Review of a nanobody design against a MoaD/ThiS family protein

Target, a MoaD/ThiS family protein from Paenibacillaceae: MRIEASVPGLLTDCTGGRAKFPLEADTLREALDRMFSDYPLLKRHVYNENGEVRKHVLLCYNKDNIDWLDDLDIPLRPGDKLFVMQLVSGG

Starting nanobody, numbered sequentially along the chain: QVQLQESGGGLVQAGGSLRLSCAASGRTDSIAVMGWFRQAPGKEREFVAAIKWSGGGTKYVDSVKGRFTISRDNSKNTVYLEMNSLKPEDTAVYYCGAGPPNHYNPYYPDLYAYWGQGTQVTVSS

Predicted complex (target, then binder):
Amino acid sequence: MRIEASVPGLLTDCTGGRAKFPLEADTLREALDRMFSDYPLLKRHVYNENGEVRKHVLLCYNKDNIDWLDDLDIPLRPGDKLFVMQLVSGG
Amino acid sequence: QVQLQESGGGLVQAGGSLRLSCAASGRTDSIAVMGWFRQAPGKEREFVAAIKWSGGGTKYVDSVKGRFTISRDNSKNTVYLEMNSLKPEDTAVYYCGAGPPNHYNPYYPDLYAYWGQGTQVTVSS
Repeated sequence: MRIEASVPGLLTDCTGGRAKFPLEADTLREALDRMFSDYPLLKRHVYNENGEVRKHVLLCYNKDNIDWLDDLDIPLRPGDKLFVMQLVSGG
Repeated sequence: QVQLQESGGGLVQAGGSLRLSCAASGRTDSIAVMGWFRQAPGKEREFVAAIKWSGGGTKYVDSVKGRFTISRDNSKNTVYLEMNSLKPEDTAVYYCGAGPPNHYNPYYPDLYAYWGQGTQVTVSS
């Protein structure tokens, strides 16, 4: 299954200069593993050394915050979105 | 717009149990996440546990995993922290916090918009 992944403009240096790019995967877990294997600098911007999502980072699958999902073996569907956001403090 | 009231703290011997409650009132339809934090004297407030207001997802700090359980009573605007196998290291003031609808990261206290006044938990050896 092909889905679109995206990152904010400040992180495009981590993803080959592309803000949006395809991932080939069958599950959300596989998509995350592939994305961070392909772009290890992106992984360092999302997670700290303890594997916790960094304070002002949001990692989403469609409308869901991935950090809150209990099960990542979710089958992907056409049109699914995977994206990283960086949020400012406050609000 | 949201008021939080903790209760259930006290003095307990090591190995004992306590159940903390956090009652929410006011604009509770704007709460997305409830969290428990604790602060020992001379230390920073640290994350203990969090629960999504709807859907029931939970997070715990590793040091309490398997000993503490966070839960929500669907019929009340109340979140509970059941603390079992208590250790002297769990001694602290426990605070509940409420995160607004755009809340995304349960681990950081400054991302919570509302706080209770705290309840003291003291675990003696």

Every structure and binding outcome here came from prediction, not measurement.

1. The first trial made Ala50Leu/Tyr104Gln/Tyr108Gln in the starting nanobody, the initial template. Ala50 in CDR2 grazed target Trp68. In CDR3, Tyr104 hydrogen-bonded to target Lys55, His56 and Asn65 and lay against His56, Leu58 and Leu87, while Tyr108 rested on target Arg54 and Lys55. The substitutions were predicted to reduce affinity. No reliable pose emerged, and although lost aromatic packing was a plausible cause, no substitution could be blamed individually.

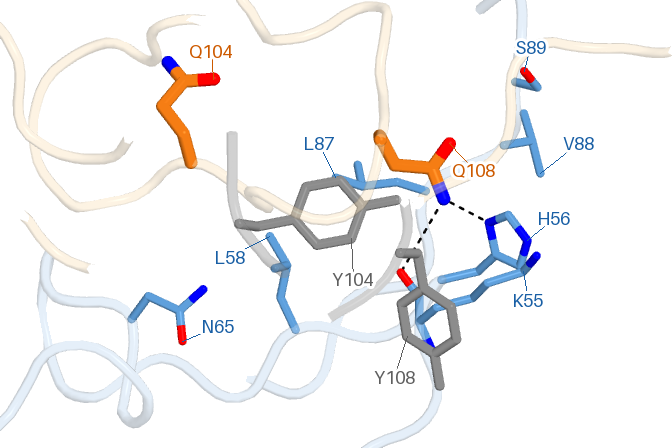
Tyr104Gln/Tyr108Gln near target Lys55, His56, Leu58, Asn65 and Leu87, with old side chains gray, new ones orange and target residues blue. Here and below, any dashes link polar atoms that lie close in one sampled model; some don't hold up in repeat predictions, and the text doesn't count them.

2. Asp110Ser removed the CDR3 carboxylate that formed a salt bridge with target Lys55. Computed against the template, it was negative for binding. The variant could not be placed with confidence. Serine is short and uncharged, so the result suggested that the charge pair helped hold the loop on the target.

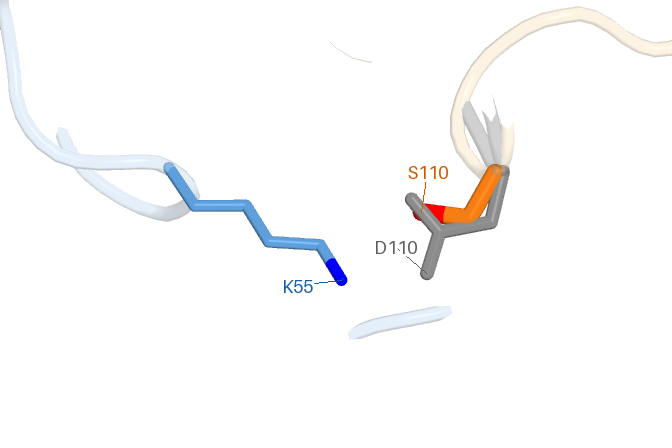
Asp110Ser beside target Lys55, overlaid on the earlier pose.

3. Ala50Glu/Tyr104Phe/Asn105Ile/Leu111Gly changed the alanine near target Trp68 and the tyrosine against target His56, Leu58 and Leu87. It also replaced Asn105, which hydrogen-bonded to the target backbone at Val53 and Arg54, and Leu111, which leaned on target Lys55. The variant was classed as affinity-lowering in the prediction. Its binding mode was unresolved. Isoleucine's inability to form side-chain hydrogen bonds was one of several possible causes.

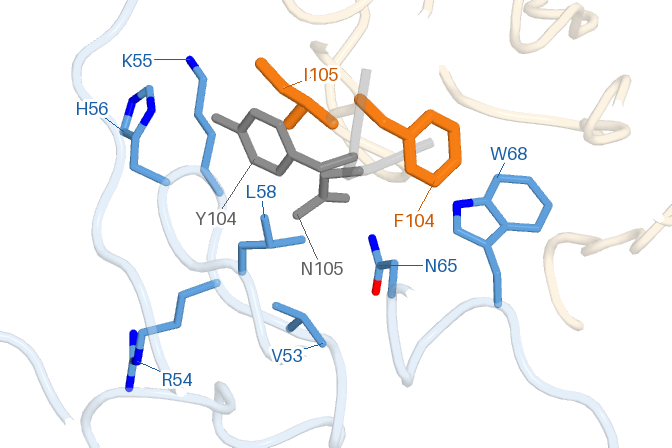
Tyr104Phe/Asn105Ile overlaid on the earlier pose, near target Val53, Arg54, His56 and Leu58.

4. Lys59Ser/Asn105Trp/Asp110Trp shortened a CDR2 lysine that lay across target Asp67 and Trp68 and bonded to the Asp67 backbone. Tryptophans replaced the backbone-binding Asn105 and the salt-bridging Asp110. Introducing them together was expected to lower binding. No dependable complex was obtained, perhaps because polar anchors in both loops were removed at once.

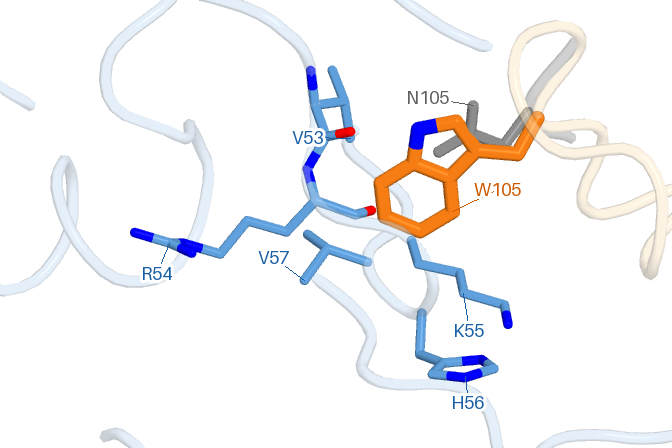
Asn105Trp overlaid on the earlier pose, beside target Val53 through Val57.

5. Asn105His exchanged only the amide that bonded to the backbone of target Val53 and Arg54. The substitution was predicted to enhance affinity, and the variant became the template. His105 packed against target Val53 and Lys55 and hydrogen-bonded to Asp67 and the backbone of Arg54, Lys55 and Val57. Elsewhere, binder Ala50 settled against target Trp68, binder Lys59 moved its hydrogen bond from the backbone of target Asp67 to that of Leu69, and binder Lys65 reached the backbone of target Asp70. The imidazole probably suited this site because it added a compact packing surface while still donating and accepting hydrogen bonds.

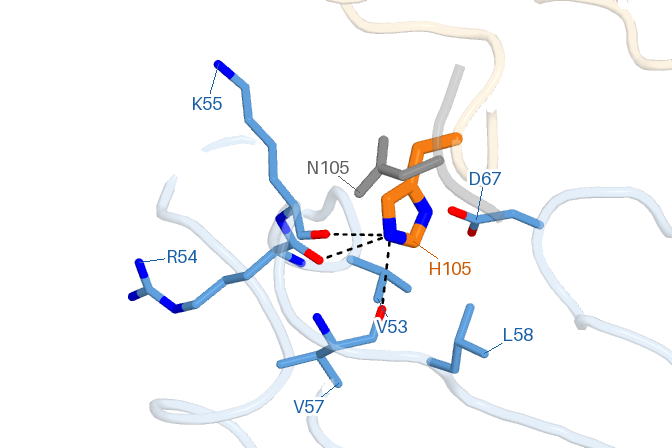
Asn105His among target Val53, Arg54, Lys55, Val57 and Asp67.

6. Gly57Arg put a long, charged side chain on a CDR2 glycine that only brushed target Trp68. Relative to the template, the computed effect on binding was strongly negative. There was no trustworthy pose to explain it. Crowding or lost backbone freedom in this particular template may have contributed.

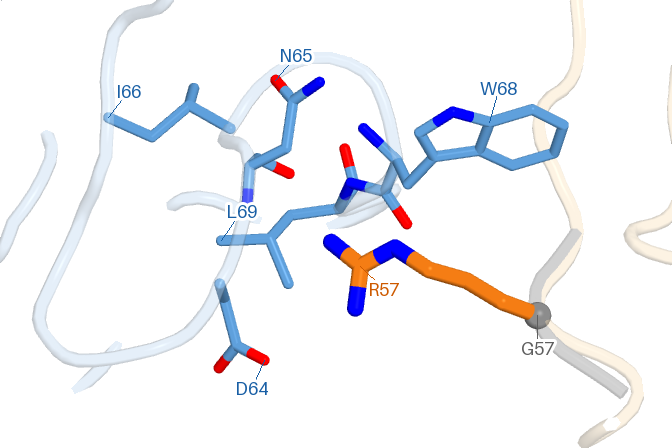
Gly57Arg overlaid on the earlier pose, near target Asp64, Asn65 and Trp68.

7. Gly57Arg/His103Val/Tyr104Asp combined the same arginine with changes in CDR3. Gly57 and His103 had little contact with target Trp68, while Tyr104 covered target Leu58 and Leu87 and bonded through its own backbone to Asn65 and Trp68. The prediction marked this variant as affinity-enhancing, and it became the template. Arg57 formed a salt bridge with target Asp64, and the Val103 backbone bonded to target Trp68. Asp104 kept the contacts with target Leu58 and Asn65. Since arginine alone had been harmful, its effect evidently depended on the other substitutions, whose smaller side chains may have let the loops settle differently.

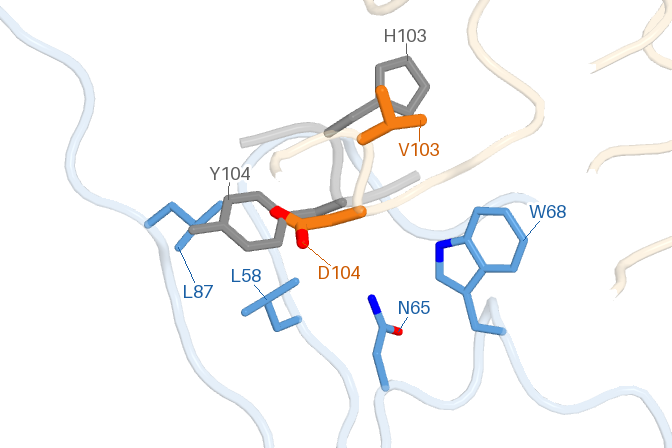
His103Val/Tyr104Asp with target Leu58, Asn65, Trp68 and Leu87.

8. His105Trp enlarged the ring that sat against target Val53 and Lys55 and bonded to Asp67 and the backbone of Arg54 and Val57. Introducing it was expected to lower binding sharply. The model found no convincing placement. An indole was probably too large for the site, and it lacks histidine's acceptor nitrogen.

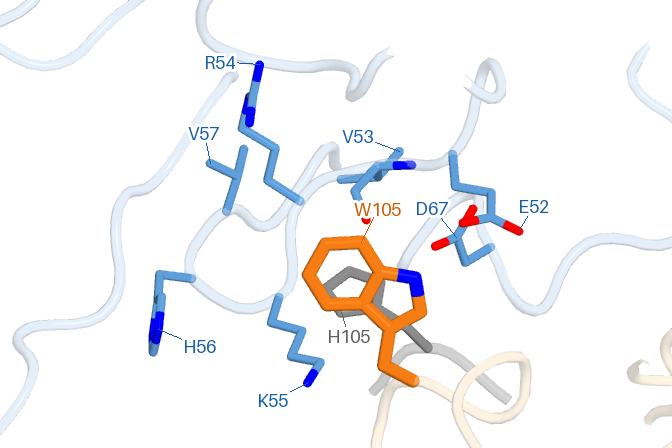
His105Trp overlaid on the earlier pose, among target Val53, Arg54, Lys55, Val57 and Asp67.

9. Thr58Phe/Tyr107Val/Asp110Ala altered a CDR2 threonine at the fringe of target Trp68 and Asp70, along with the aspartate paired with target Lys55. Tyr107 in CDR3 lay against target Glu52 and Asp67 and hydrogen-bonded to Asp67 and the Val53 backbone. The substitutions were predicted to reduce affinity. Phe58 stayed peripheral, Val107 only skimmed target Glu52, and Ala110 scarcely reached target Lys55. Binder His105 gained packing against target Asp67, but this apparently did not offset the lost tyrosine contacts and salt bridge.

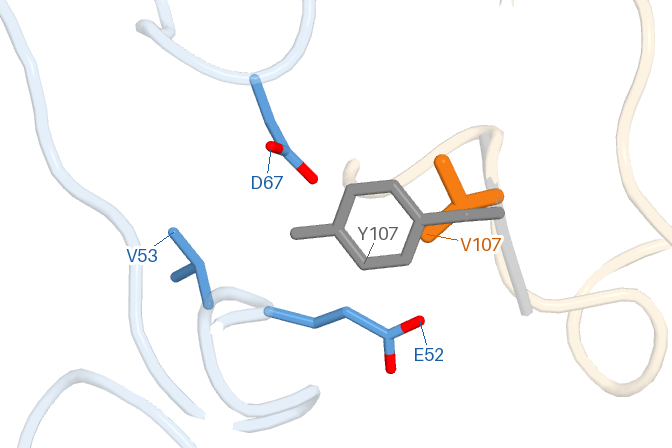
Tyr107Val with target Glu52, Val53 and Asp67.

10. Thr58Ser/Tyr107Glu/Tyr108Ile changed the same peripheral threonine and the tyrosine against target Glu52 and Asp67. It also replaced Tyr108, which now bonded to target Asn48 and the Val53 backbone and rested on Lys55. Computed against the template, the set was strongly negative for binding. No pose was reliable. Glutamate could have been repelled by the nearby target carboxylates, and losing both phenol rings probably cost packing and hydrogen bonds.

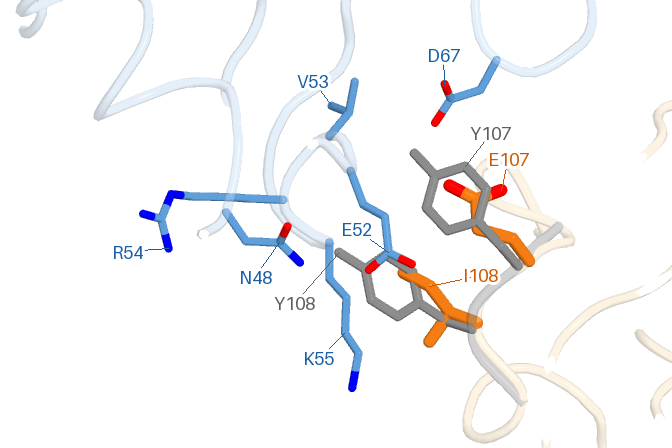
Tyr107Glu/Tyr108Ile overlaid on the earlier pose, near target Asn48, Glu52, Lys55 and Asp67.

11. Lys52Ser/Thr58Ser/Val103Ser placed serines around target Trp68. Lys52 in CDR2 packed against that residue, Thr58 made glancing contact, and Val103 bonded to it through the binder backbone. The variant was modelled as strongly affinity-lowering. Its position on the target was uncertain. Serines would offer the indole much less nonpolar surface, a reasonable explanation that this combined trial could not pin to one position.

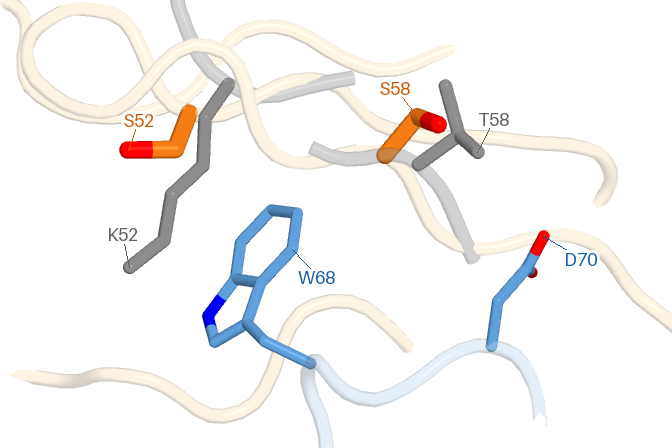
Lys52Ser/Thr58Ser with target Trp68 and Asp70.

12. Ile51Arg/Lys59Arg/Asp104His replaced a CDR2 isoleucine that hardly met target Trp68, the lysine lying on target Asp67 and Trp68, and the aspartate contacting target Leu58 and Asn65. Introducing these substitutions was expected to raise binding, and they were carried into the template. Arg59 formed a salt bridge with target Asp67, bonded to its backbone and stayed against Trp68. His104 kept the aspartate's contacts and restored packing with target Leu87, while Arg51 remained marginal. The new charge pair and fuller cover of the leucines were both plausible contributors, though neither was tested alone.

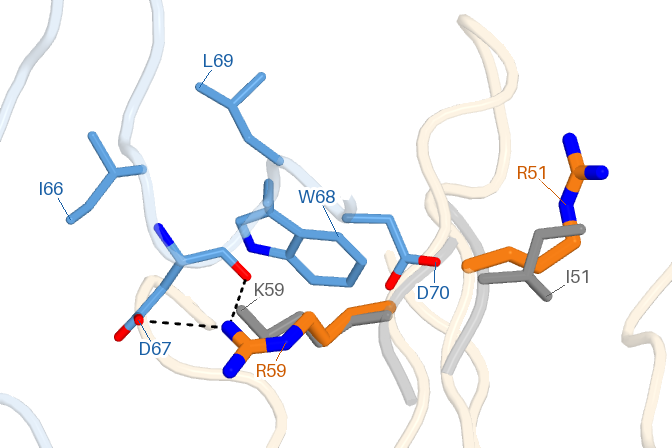
Ile51Arg/Lys59Arg beside target Ile66 through Asp70.

13. Val33Ala/Pro106Arg/Tyr108Gly changed Val33 in CDR1 and Pro106 in CDR3, both pressed against target Trp68. It also removed the tyrosine that bonded to target Asn48 and the Val53 backbone and lay along Glu52 and Lys55. The substitutions were predicted to reduce affinity greatly. No credible complex resulted. The nonpolar surround of target Trp68 was probably disturbed, and losing a proline while gaining a glycine may also have loosened CDR3.

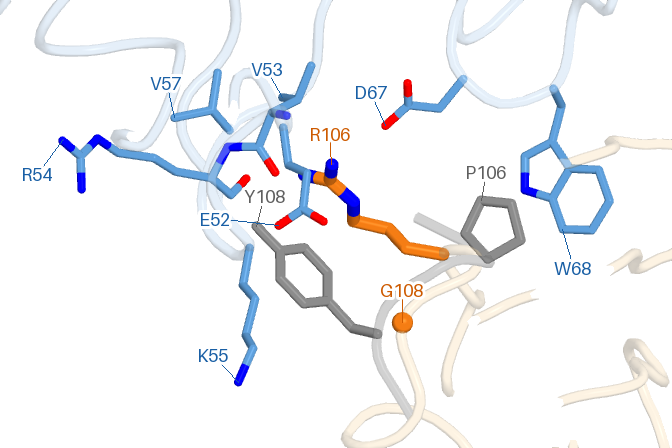
Pro106Arg/Tyr108Gly overlaid on the earlier pose, near target Glu52, Val53, Lys55 and Trp68.

14. His105Tyr put a phenol in place of the imidazole that linked target Asp67 with the backbone of Arg54 and Val57. In comparison with the template, it was computed to be strongly negative for binding. Its contacts could not be established. Together with the tryptophan result, this suggested that an aromatic ring was not enough, and that the site depended on histidine's size and the placement of its nitrogens.

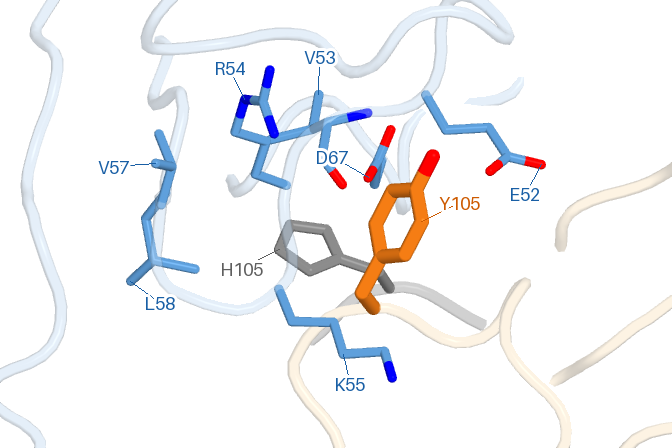
His105Tyr overlaid on the earlier pose, among target Val53, Arg54, Lys55, Val57 and Asp67.

15. Ala32Gly/Gly55Asp/Gly99Ala/Leu111Glu spanned all three CDRs, at positions that had no consistent contact with the target in this template. The variant was classed as affinity-enhancing in the prediction and became the template. None of the new residues made a lasting contact either, although binder Arg57 gained packing against target Trp68. Direct contacts at the changed positions did not explain the gain, which may have come from a shift in loop shape or overall charge.

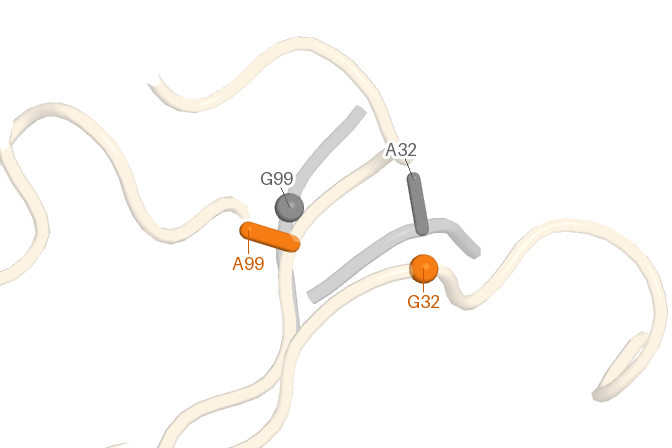
Ala32Gly/Gly99Ala, with no target residue close enough to be drawn.

16. Lys52Leu/Pro106Tyr/Tyr107Phe replaced the lysine and proline against target Trp68 and took the hydroxyl from Tyr107, which bonded to target Asp67 and the Val53 backbone. Introducing the set was expected to lower binding substantially. The model gave no settled arrangement. Phenylalanine cannot reproduce a hydroxyl's hydrogen bonds, and a tyrosine at 106 may have crowded target Trp68 or reshaped the loop.

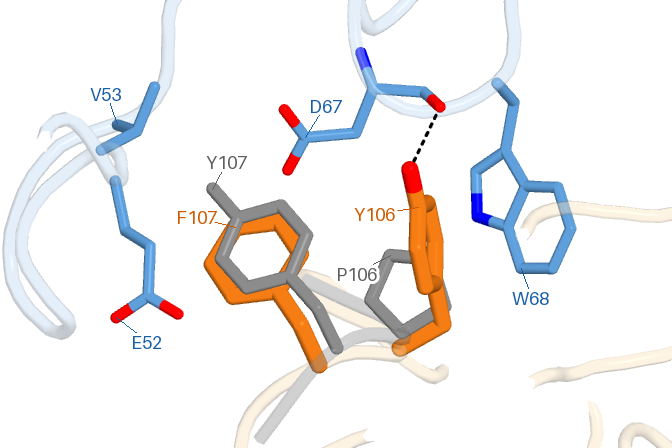
Pro106Tyr/Tyr107Phe with target Glu52, Val53, Asp67 and Trp68.

17. Val103Trp/His104Tyr/His105Val rewrote consecutive CDR3 residues. Val103 lay against target Trp68 and bonded to it through the binder backbone, His104 contacted target Leu58, Leu87 and Asn65, and His105 held its network with target Arg54, Val57 and Asp67. The substitutions were predicted to reduce affinity severely. No pose could be trusted. Tyrosine at 104 had been accommodated in earlier templates, so the lost hydrogen bonding at 105 and the bulk at 103 were the likelier causes.

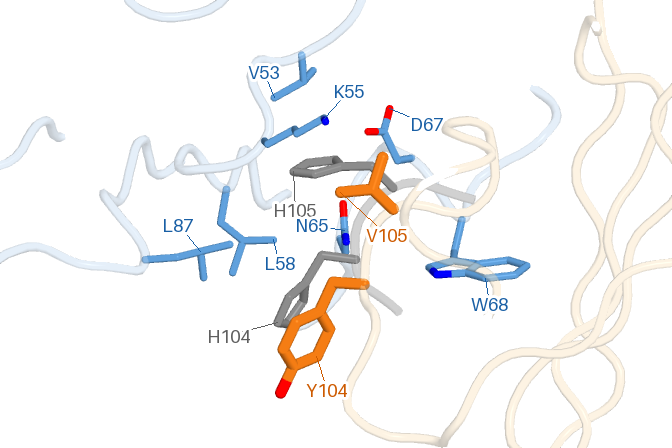
His104Tyr/His105Val overlaid on the earlier pose, near target Val53, Leu58, Asp67 and Leu87.

18. Asp110Trp, this time alone, replaced the salt-bridge partner of target Lys55. Computed against the template, it was negative for binding and was not kept. Trp110 packed along the same lysine, but that contact apparently did not make up for the charge pair, in keeping with the serine and alanine variants at this position.

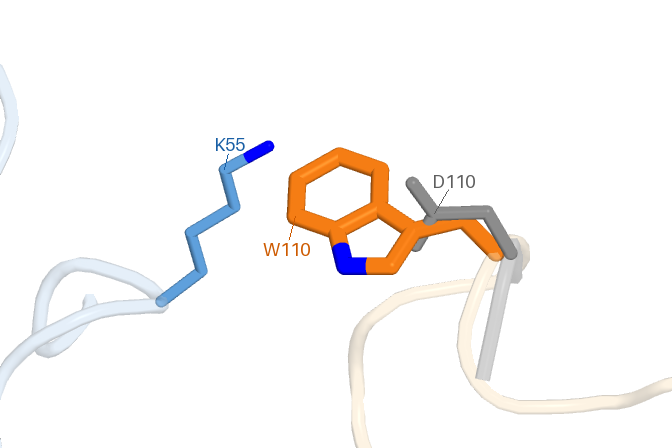
Asp110Trp beside target Lys55.

The best design overall was the template from trial 15: QVQLQESGGGLVQAGGSLRLSCAASGRTDSIGVMGWFRQAPGKEREFVAARKWSDGRTRYVDSVKGRFTISRDNSKNTVYLEMNSLKPEDTAVYYCGAAPPNVHHPYYPDEYAYWGQGTQVTVSS

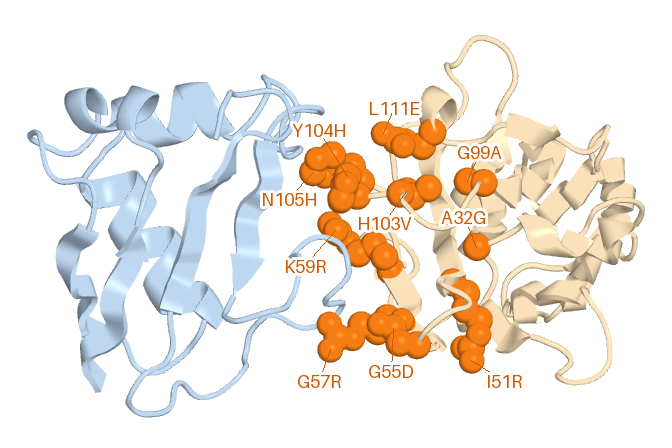
The whole final complex, with the target pale blue, the binder pale orange and side chains that differ from the start as orange spheres.

This design carried Ala32Gly/Ile51Arg/Gly55Asp/Gly57Arg/Lys59Arg/Gly99Ala/His103Val/Tyr104His/Asn105His/Leu111Glu. Its predicted binding was far better than that of the starting nanobody, although confidence in the modelled interface was only moderate.

The predictions favored a binder that surrounded target Trp68 and paired with the charges nearby. Binder Val33, Ala50, Val103 and Pro106 packed against that tryptophan, as did the long side chains of Lys52, Arg57 and Arg59. Those arginines also formed salt bridges with target Asp64 and Asp67, respectively, and framework residues Tyr60 and Lys65 extended the interface to target Asp70. Arg57 was accepted only when positions 103 and 104 changed with it.

In CDR3, the clearest preferences, each supported by single substitutions, were a compact, hydrogen-bonding histidine at 105 and a carboxylate at 110 facing target Lys55. Position 104 accepted varied side chains, with the rings of tyrosine and histidine reaching both target Leu58 and Leu87. Tyrosines at 107 and 108 supplied packing and hydrogen bonds around target Asn48, Glu52, Val53 and Asp67, though they were changed only in combined trials. The predictions favored avoiding larger rings at 105 and uncharged residues at 110 and, less certainly, leaving intact those tyrosines and the packing of Val33, Lys52 and Pro106 around target Trp68.